# Fitting a nanobody to an XRE family regulator

This site on an XRE family transcriptional regulator from Bacillota poses a mixed chemical problem: its helices display an aromatic ring and aliphatic groups among charged and polar side chains. A binder must cover the greasy parts without leaving buried polar groups unpartnered.

Target sequence: MPLKFTVRLKQILFERGMTQKELVELTGLRPAAISEFANNRRSVINTEHLVRVAEALNIKDISELIRFEEVKQ

Starting nanobody (VHH): QVQLQESGGGLVQAGGSLRLSCAASERTFDRDFSGWFRQAPGREREFLAQIGWSGGETYYAESVKDRTTISRDNAKNTVYLEMNNLNADDTGIYFCAAMEWDEGGQPPPEIYWGQGTQVTVSS

In silico complex, binder last:
Amino acid sequence: MPLKFTVRLKQILFERGMTQKELVELTGLRPAAISEFANNRRSVINTEHLVRVAEALNIKDISELIRFEEVKQ
Amino acid sequence: QVQLQESGGGLVQAGGSLRLSCAASERTFDRDFSGWFRQAPGREREFLAQIGWSGGETYYAESVKDRTTISRDNAKNTVYLEMNNLNADDTGIYFCAAMEWDEGGQPPPEIYWGQGTQVTVSS
């Protein structure tokens, strides 16, 4: 069963009505770091960035932010 | 600048259905996330549903997912919300929203909101 790695940041921001700019301000991360994470553009995840995003969004369960999802056939 | 206009609200009987439309002034819905929220008086705005830019990826709030469908017609630049089995708790102002996402690393700072359309469910 094939899986893909999914970053749910865009979905979460939309659900909360929060902009990327607001997240940049809350996390102190560069806009490019937020965008690259959100678009799953990198093969390596920076754990410090992940924690800052989780804290900014008040997320305690990592599976709310990143997941494996089944690829639909 | 994008302008969003909701339509299809009004008075609905309990147990009935609603179908809302959101038209955009520019081609918006084929590039970004868009979706629907609602707000009852004295309550916080509640997310209902969202749809991604190709029309393939949809997400729903758990509380409404069993009776709600979001869809999109790219030719009309319009997003739709259908909700069945309405009850009094569904009364509120329904808002369409869209969020642009900059793939080049400079995210746009804005979410675009419609003016809202009132839905009132009579019991």

Every effect described here rests on a computed assessment of a predicted interface, so neither structures nor outcomes are measured. Numbering runs sequentially along each chain, without an antibody scheme. Target residues are marked as such, and all others are the binder's. Each variant is built on the incumbent, the best design so far, and its replacements carry forward only where stated.

Initially, Phe33, Phe37, Phe47, Gln50, Ala97 and Met99 surround target Phe14, while the CDR3 loop extends to target Ser35 and Arg41.

## The CDR2 edge and the CDR3 loop

Problem: Does the variant with tyrosine 59 to proline and glycine 105 to serine improve predicted binding?

Solution: No, it is a large regression. Tyr59 in CDR2 rests against target Gln11, and Gly105 in CDR3 grazes target Pro31, Ala32 and Ser35. The variant cannot be placed reliably. Proline may disturb the backbone, but either replacement could be responsible.

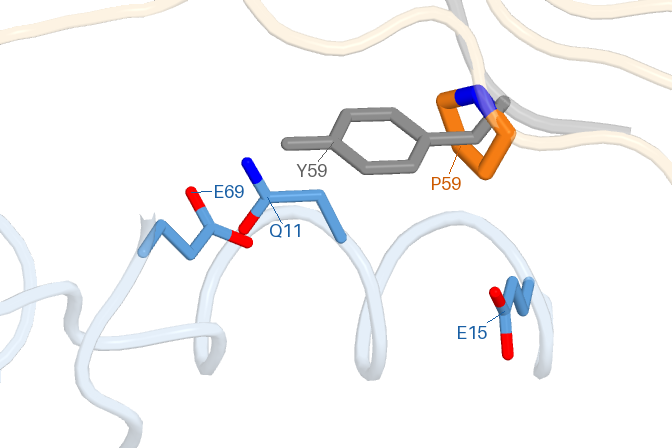
Tyrosine 59 to proline, overlaid on the earlier pose near target Gln11, Glu15 and Glu69, with the old side chain gray, the new orange and target residues blue. These views use one predicted model apiece and draw its polar contacts as dashes; a bond that most other predictions lack is treated as absent in the text.

Problem: Is proline 108 to phenylalanine with isoleucine 111 to serine expected to enhance or reduce affinity?

Solution: It is expected to reduce it. In CDR3, Pro108 skims target Gln20, while Ile111 covers target Gly17, Met18 and Thr19. Serine plausibly gives up that nonpolar cover, although no dependable pose emerges to show it.

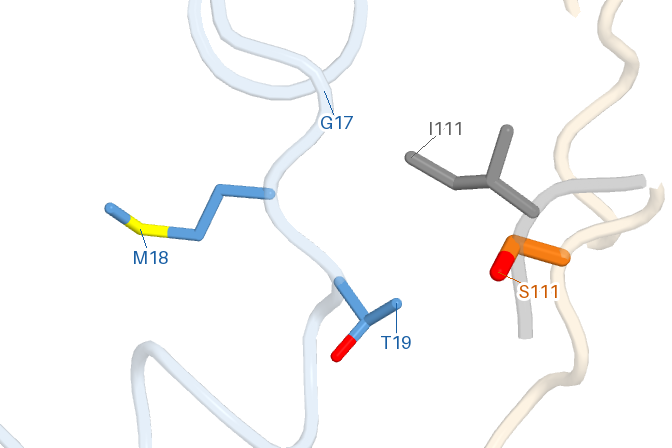
Isoleucine 111 to serine, beside target Gly17, Met18 and Thr19.

Problem: How do glycine 105 to leucine and isoleucine 111 to valine affect the computed favourability of binding?

Solution: It goes down. The binder's placement becomes uncertain. Valine shortens the side chain lying on target Gly17 to Thr19, and leucine adds bulk where glycine only brushes the surface; either may matter.

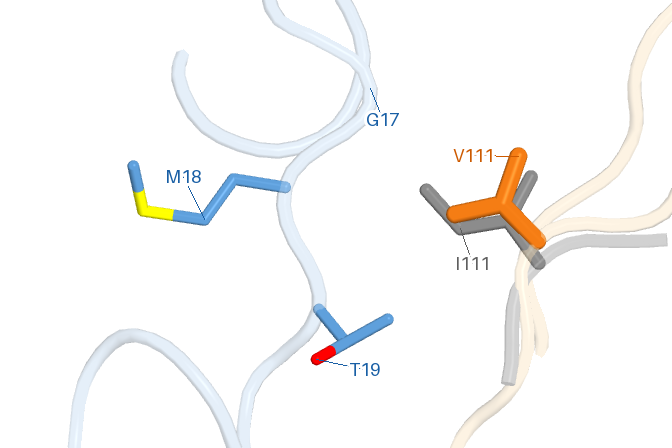
Isoleucine 111 to valine, beside target Gly17, Met18 and Thr19.

Problem: Imagine changing only glutamine 106 to glycine. How would predicted affinity compare?

Solution: It is roughly unchanged. Neither residue holds a lasting contact with the target, which suggests that this CDR3 side chain is dispensable.

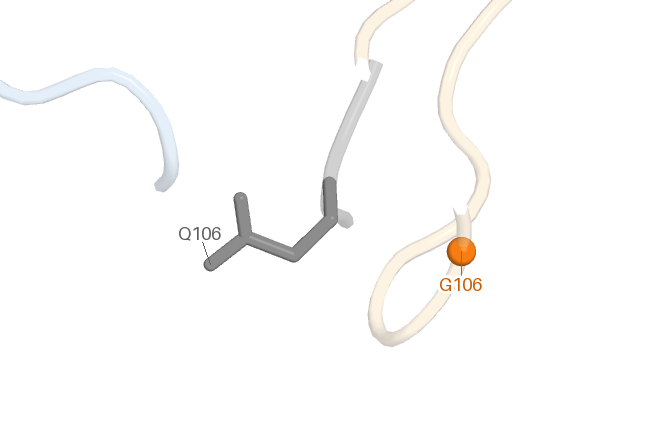
Glutamine 106 to glycine, with the old binder overlaid on the new pose and no target residue close enough to draw.

## Around target Phe14 and Glu15

Problem: Does glutamine 50 to arginine with glutamine 106 to glycine improve predicted binding?

Solution: Yes, and both enter the incumbent. Arg50 in CDR2 keeps glutamine's contacts with target Gln11 and Phe14 and adds a salt bridge to target Glu15. The gain comes despite the nearby positive charge of target Arg8 and losses that include the bridge from Glu103 to target Arg41. Since Gly106 alone is neutral, arginine is the likely cause.

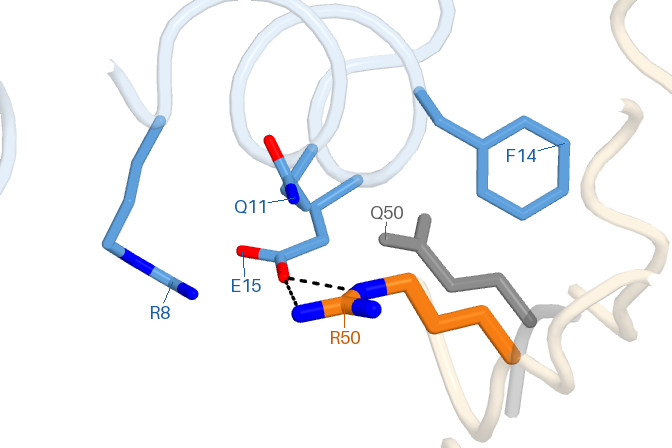
Glutamine 50 to arginine, among target Arg8, Gln11, Phe14 and Glu15.

Problem: Should phenylalanine 33 to tryptophan with alanine 97 to phenylalanine enhance or reduce affinity?

Solution: A large reduction is expected. Phe33 in CDR1 and Ala97 in CDR3 both already touch target Phe14. Enlarging them together probably overfills the space around that ring, and no reliable pose results.

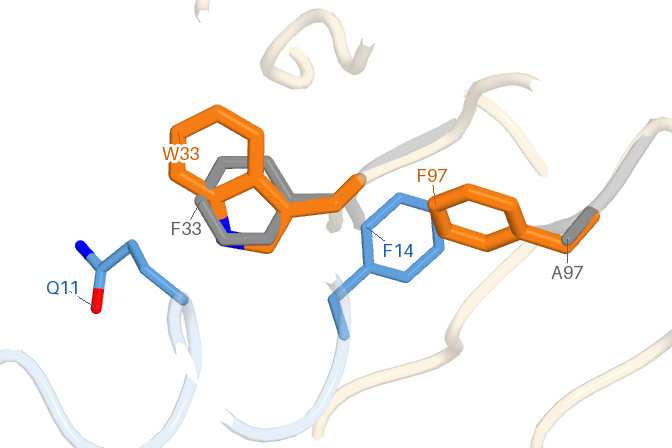
Phenylalanine 33 to tryptophan and alanine 97 to phenylalanine, overlaid on the earlier pose by target Gln11 and Phe14.

Problem: How does tyrosine 59 to lysine affect the modelled favourability of binding?

Solution: It falls sharply. Tyr59 now lies against target Glu15, so lysine might seem a natural partner, yet the variant finds no convincing placement. The flat ring may matter more than charge here, or target Arg8 may repel lysine.

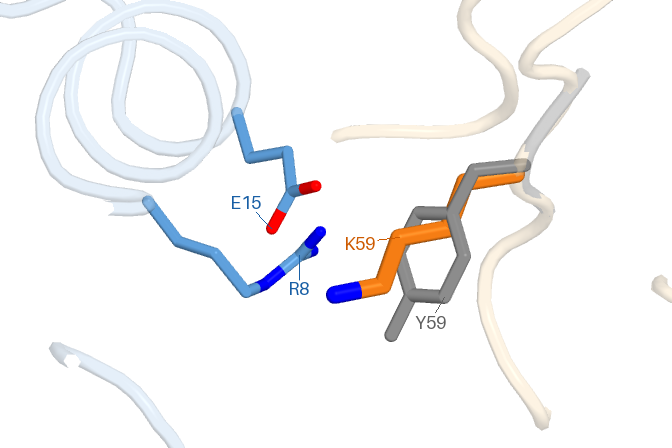
Tyrosine 59 to lysine, overlaid on the earlier pose near target Arg8 and Glu15.

## CDR3 and the rim of the site

Problem: Imagine the incumbent with just glycine 104 to aspartate. How would its affinity compare?

Solution: Comparable affinity is predicted. Like glycine, aspartate only grazes target Arg41, forming no salt bridge despite its opposite charge. Elsewhere, Arg50 loses its packing against target Glu15.

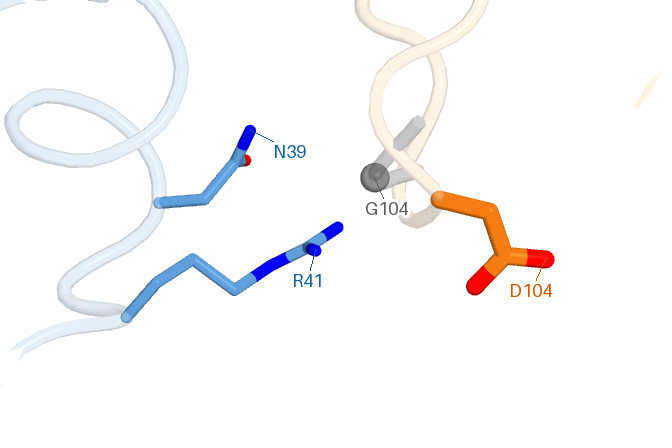
Glycine 104 to aspartate, near target Asn39 and Arg41.

Problem: Does proline 108 to leucine improve predicted binding?

Solution: Yes, and Leu108 is kept. Where proline hardly reaches target Gln20, leucine makes a backbone hydrogen bond to it and nestles against target Gln20, Ser35 and Ala38. Leucine offers both a backbone NH and a longer nonpolar reach, which probably outweigh Ile111 leaving target Met18.

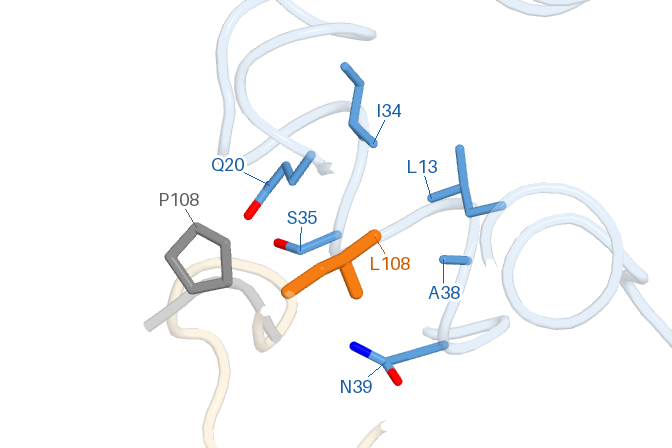
Proline 108 to leucine, with target residues including Gln20, Ser35 and Ala38.

Problem: Is phenylalanine 33 to isoleucine with proline 109 to glutamine expected to enhance or reduce affinity?

Solution: Enhancement is expected, and both carry forward. Ile33 retains target Gln11 and Phe14 but gives up target Lys10. Gln109 hydrogen-bonds to target Gln20, whereas proline has no stable partner. Leu108 also gains target Lys21, and Trp113 target Gly17. The credit cannot be divided between the replacements.

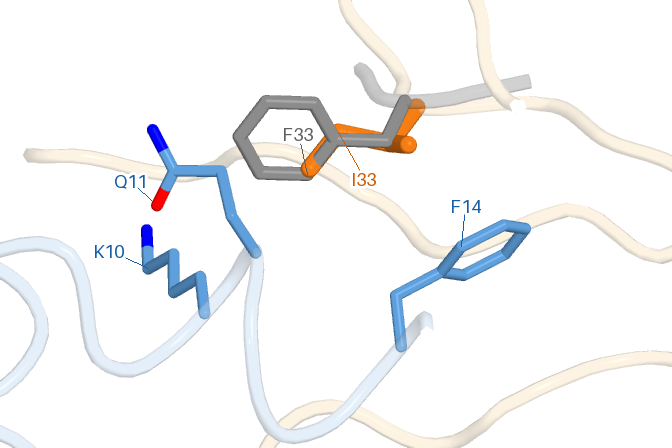
Phenylalanine 33 to isoleucine, beside target Lys10, Gln11 and Phe14.

Problem: How do serine 34 to methionine and glycine 105 to proline affect the computed favourability of binding?

Solution: It goes down. Position 34 in CDR1 scarcely meets target Phe14 either way. Pro105 loses glycine's glancing contacts with target Asn39 and Arg41, and Asp102 loses a backbone hydrogen bond to target Lys10. Every variant replacing Gly105 fares worse, hinting that the loop needs its flexibility, but each carries another replacement.

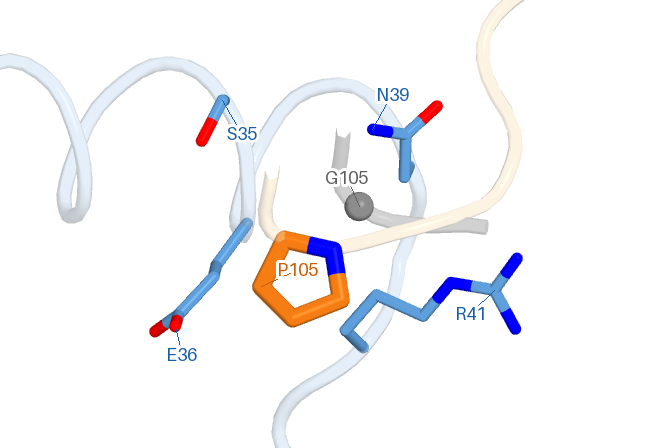
Glycine 105 to proline, near target Ser35, Glu36, Asn39 and Arg41.

Problem: Imagine combining glycine 55 to glutamate with proline 107 to glutamate. How would affinity compare?

Solution: Higher affinity is predicted, and this becomes the incumbent. Neither original residue engages the target consistently. Now Glu55 in CDR2 forms a salt bridge with target Lys4, and Glu107 makes a backbone hydrogen bond to target Ser35. Asp32 also pairs with target Lys10 as Trp101 and Asp102 release it. Either replacement, or both, could supply the gain.

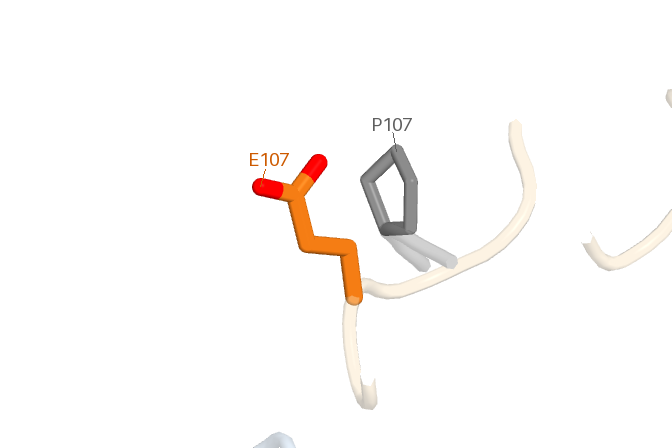
Proline 107 to glutamate, with no target residue close enough to draw.

## The salt bridges and their neighbours

Problem: Does arginine 50 to lysine improve predicted binding?

Solution: No, it is a large regression. Lysine keeps the same packing and the salt bridge to target Glu15, and even adds a hydrogen bond to the backbone of target Gln11. The contacts do not explain the loss; arginine's broad, flat guanidinium group may simply fit better.

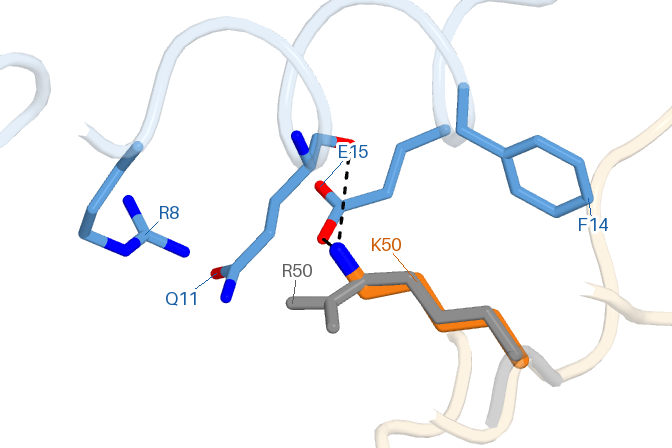
Arginine 50 to lysine, among target Arg8, Gln11, Phe14 and Glu15.

Problem: Should aspartate 32 to glutamate with aspartate 102 to serine enhance or reduce affinity?

Solution: A reduction is expected. Glu32 in CDR1 preserves the bridge to target Lys10, but Ser102 loses both the bridge to target Arg41 and contact with target Asn39. The binder shifts, and Leu108 parts from target Gln20 and Val24, so the cost may be spread along CDR3.

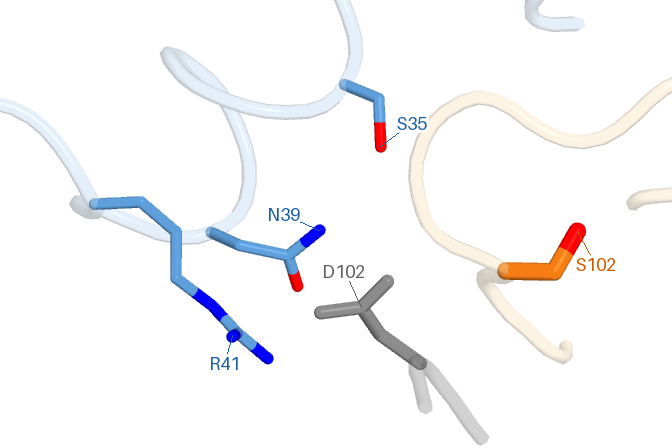
Aspartate 102 to serine, near target Ser35, Asn39 and Arg41.

Problem: How do arginine 50 to glutamine and aspartate 102 to serine affect the modelled favourability of binding?

Solution: It drops steeply. The salt bridges to target Glu15 and Arg41 both disappear, and the binder moves. New hydrogen bonds, from Gln50 to target Gln11 and Ser102 to target Gln20, apparently cannot compensate.

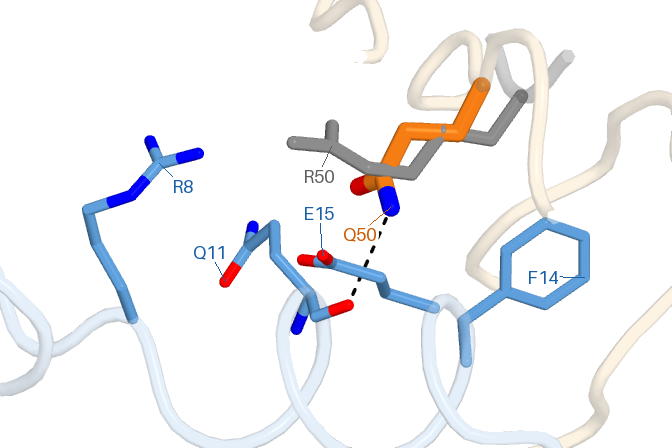
Arginine 50 to glutamine, among target Arg8, Gln11, Phe14 and Glu15.

Problem: Imagine arginine 50 to asparagine alongside glutamine 109 to leucine. How would affinity compare?

Solution: Much lower affinity is predicted. In a displaced pose, the short Asn50 retains only target Phe14. Leu109, whose side chain cannot hydrogen-bond, loses glutamine's links to target Gln20 and Asn39. Both losses plausibly contribute.

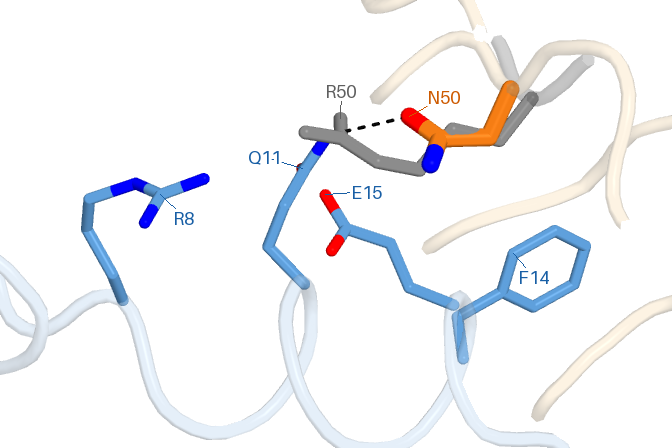
Arginine 50 to asparagine, among target Arg8, Gln11, Phe14 and Glu15.

Problem: Does arginine 50 to serine with leucine 108 to glycine improve predicted binding?

Solution: No, it is a regression. Ser50 touches target Phe14 and hydrogen-bonds to target Gln11 but lacks the salt bridge. Gly108 abandons leucine's patch, including target Val24, Pro31 and Ile34, and the pose changes. The contacts leave unclear why this costs less than lysine 50 alone.

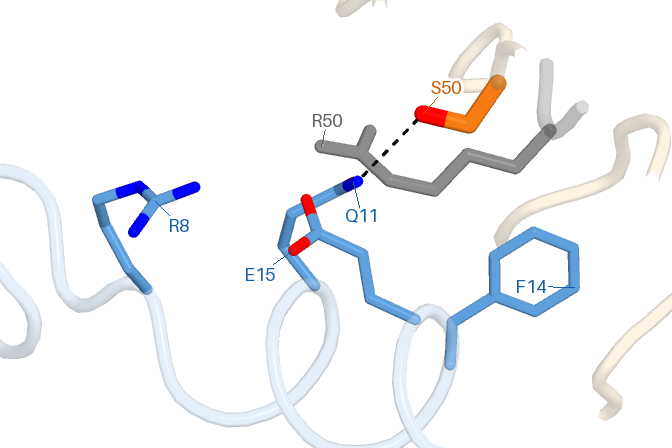
Arginine 50 to serine, among target Arg8, Gln11, Phe14 and Glu15.

Problem: Is alanine 98 to serine with aspartate 102 to glutamate expected to enhance or reduce affinity?

Solution: It is expected to do neither. Position 98 stays at the fringe of target Phe14, while Glu102 lets go of target Asn39 and Arg41. New CDR3 packing against target Gly17, Ala32 and Ser35 may offset this, so that salt bridge appears replaceable.

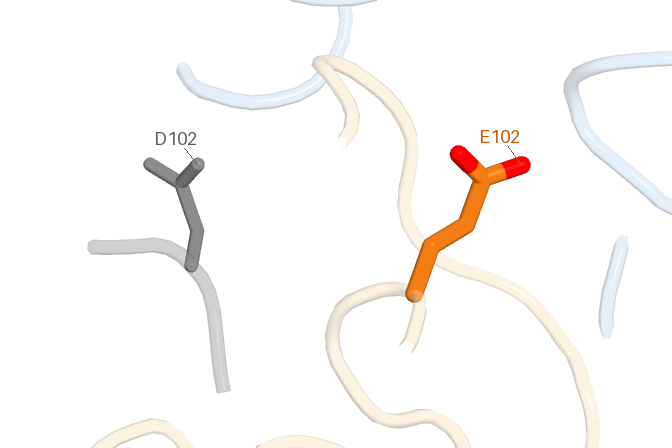
Aspartate 102 to glutamate, with the old binder overlaid on the new pose and no target residue close enough to draw.

Problem: How do aspartate 32 to glutamate and leucine 108 to methionine affect the computed favourability of binding?

Solution: It goes down. This time Glu32 misses target Lys10, and Met108 fails to settle on leucine's patch. Branched leucine may fit better than flexible methionine, but Glu32 appears in two poorer variants and may share the blame.

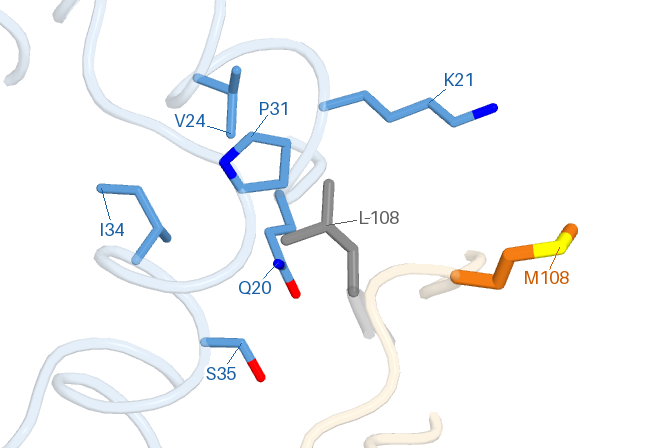
Leucine 108 to methionine, with target residues including Gln20, Val24, Pro31 and Ile34.

## The whole interface

The best design overall is the last incumbent: QVQLQESGGGLVQAGGSLRLSCAASERTFDRDISGWFRQAPGREREFLARIGWSEGETYYAESVKDRTTISRDNAKNTVYLEMNNLNADDTGIYFCAAMEWDEGGGELQEIYWGQGTQVTVSS

It carries Ile33, Arg50, Glu55, Gly106, Glu107, Leu108 and Gln109. Its interface is modelled with confidence, and it is predicted to bind far better than the starting nanobody.

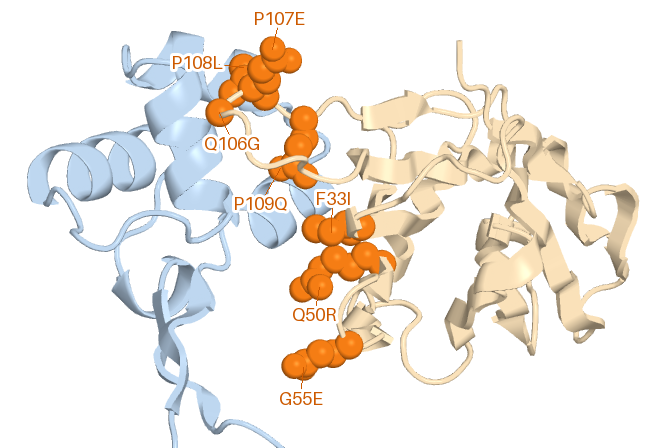
The final complex, with the target pale blue, the binder pale orange and side chains that differ from the start as orange spheres.

The predictions favor a snug, largely nonpolar enclosure for target Phe14, built from Ile33, Phe37, Phe47 and the small Ala97. Beside target Glu15 they favor arginine at 50 and tyrosine at 59, and lysine substitutes for neither. In CDR3 they favor leucine at 108, against target Val24, Pro31 and Ile34.

With less certainty, because the evidence comes from paired replacements, they favor a hydrogen-bonding side chain at 109, a backbone contact at 107, and acidic residues at 32 and 55 facing target Lys10 and Lys4. They argue against enlarging 33 and 97 together, replacing Gly105, or shrinking Ile111, and against assuming that a matching charge can stand in for a well-fitting shape.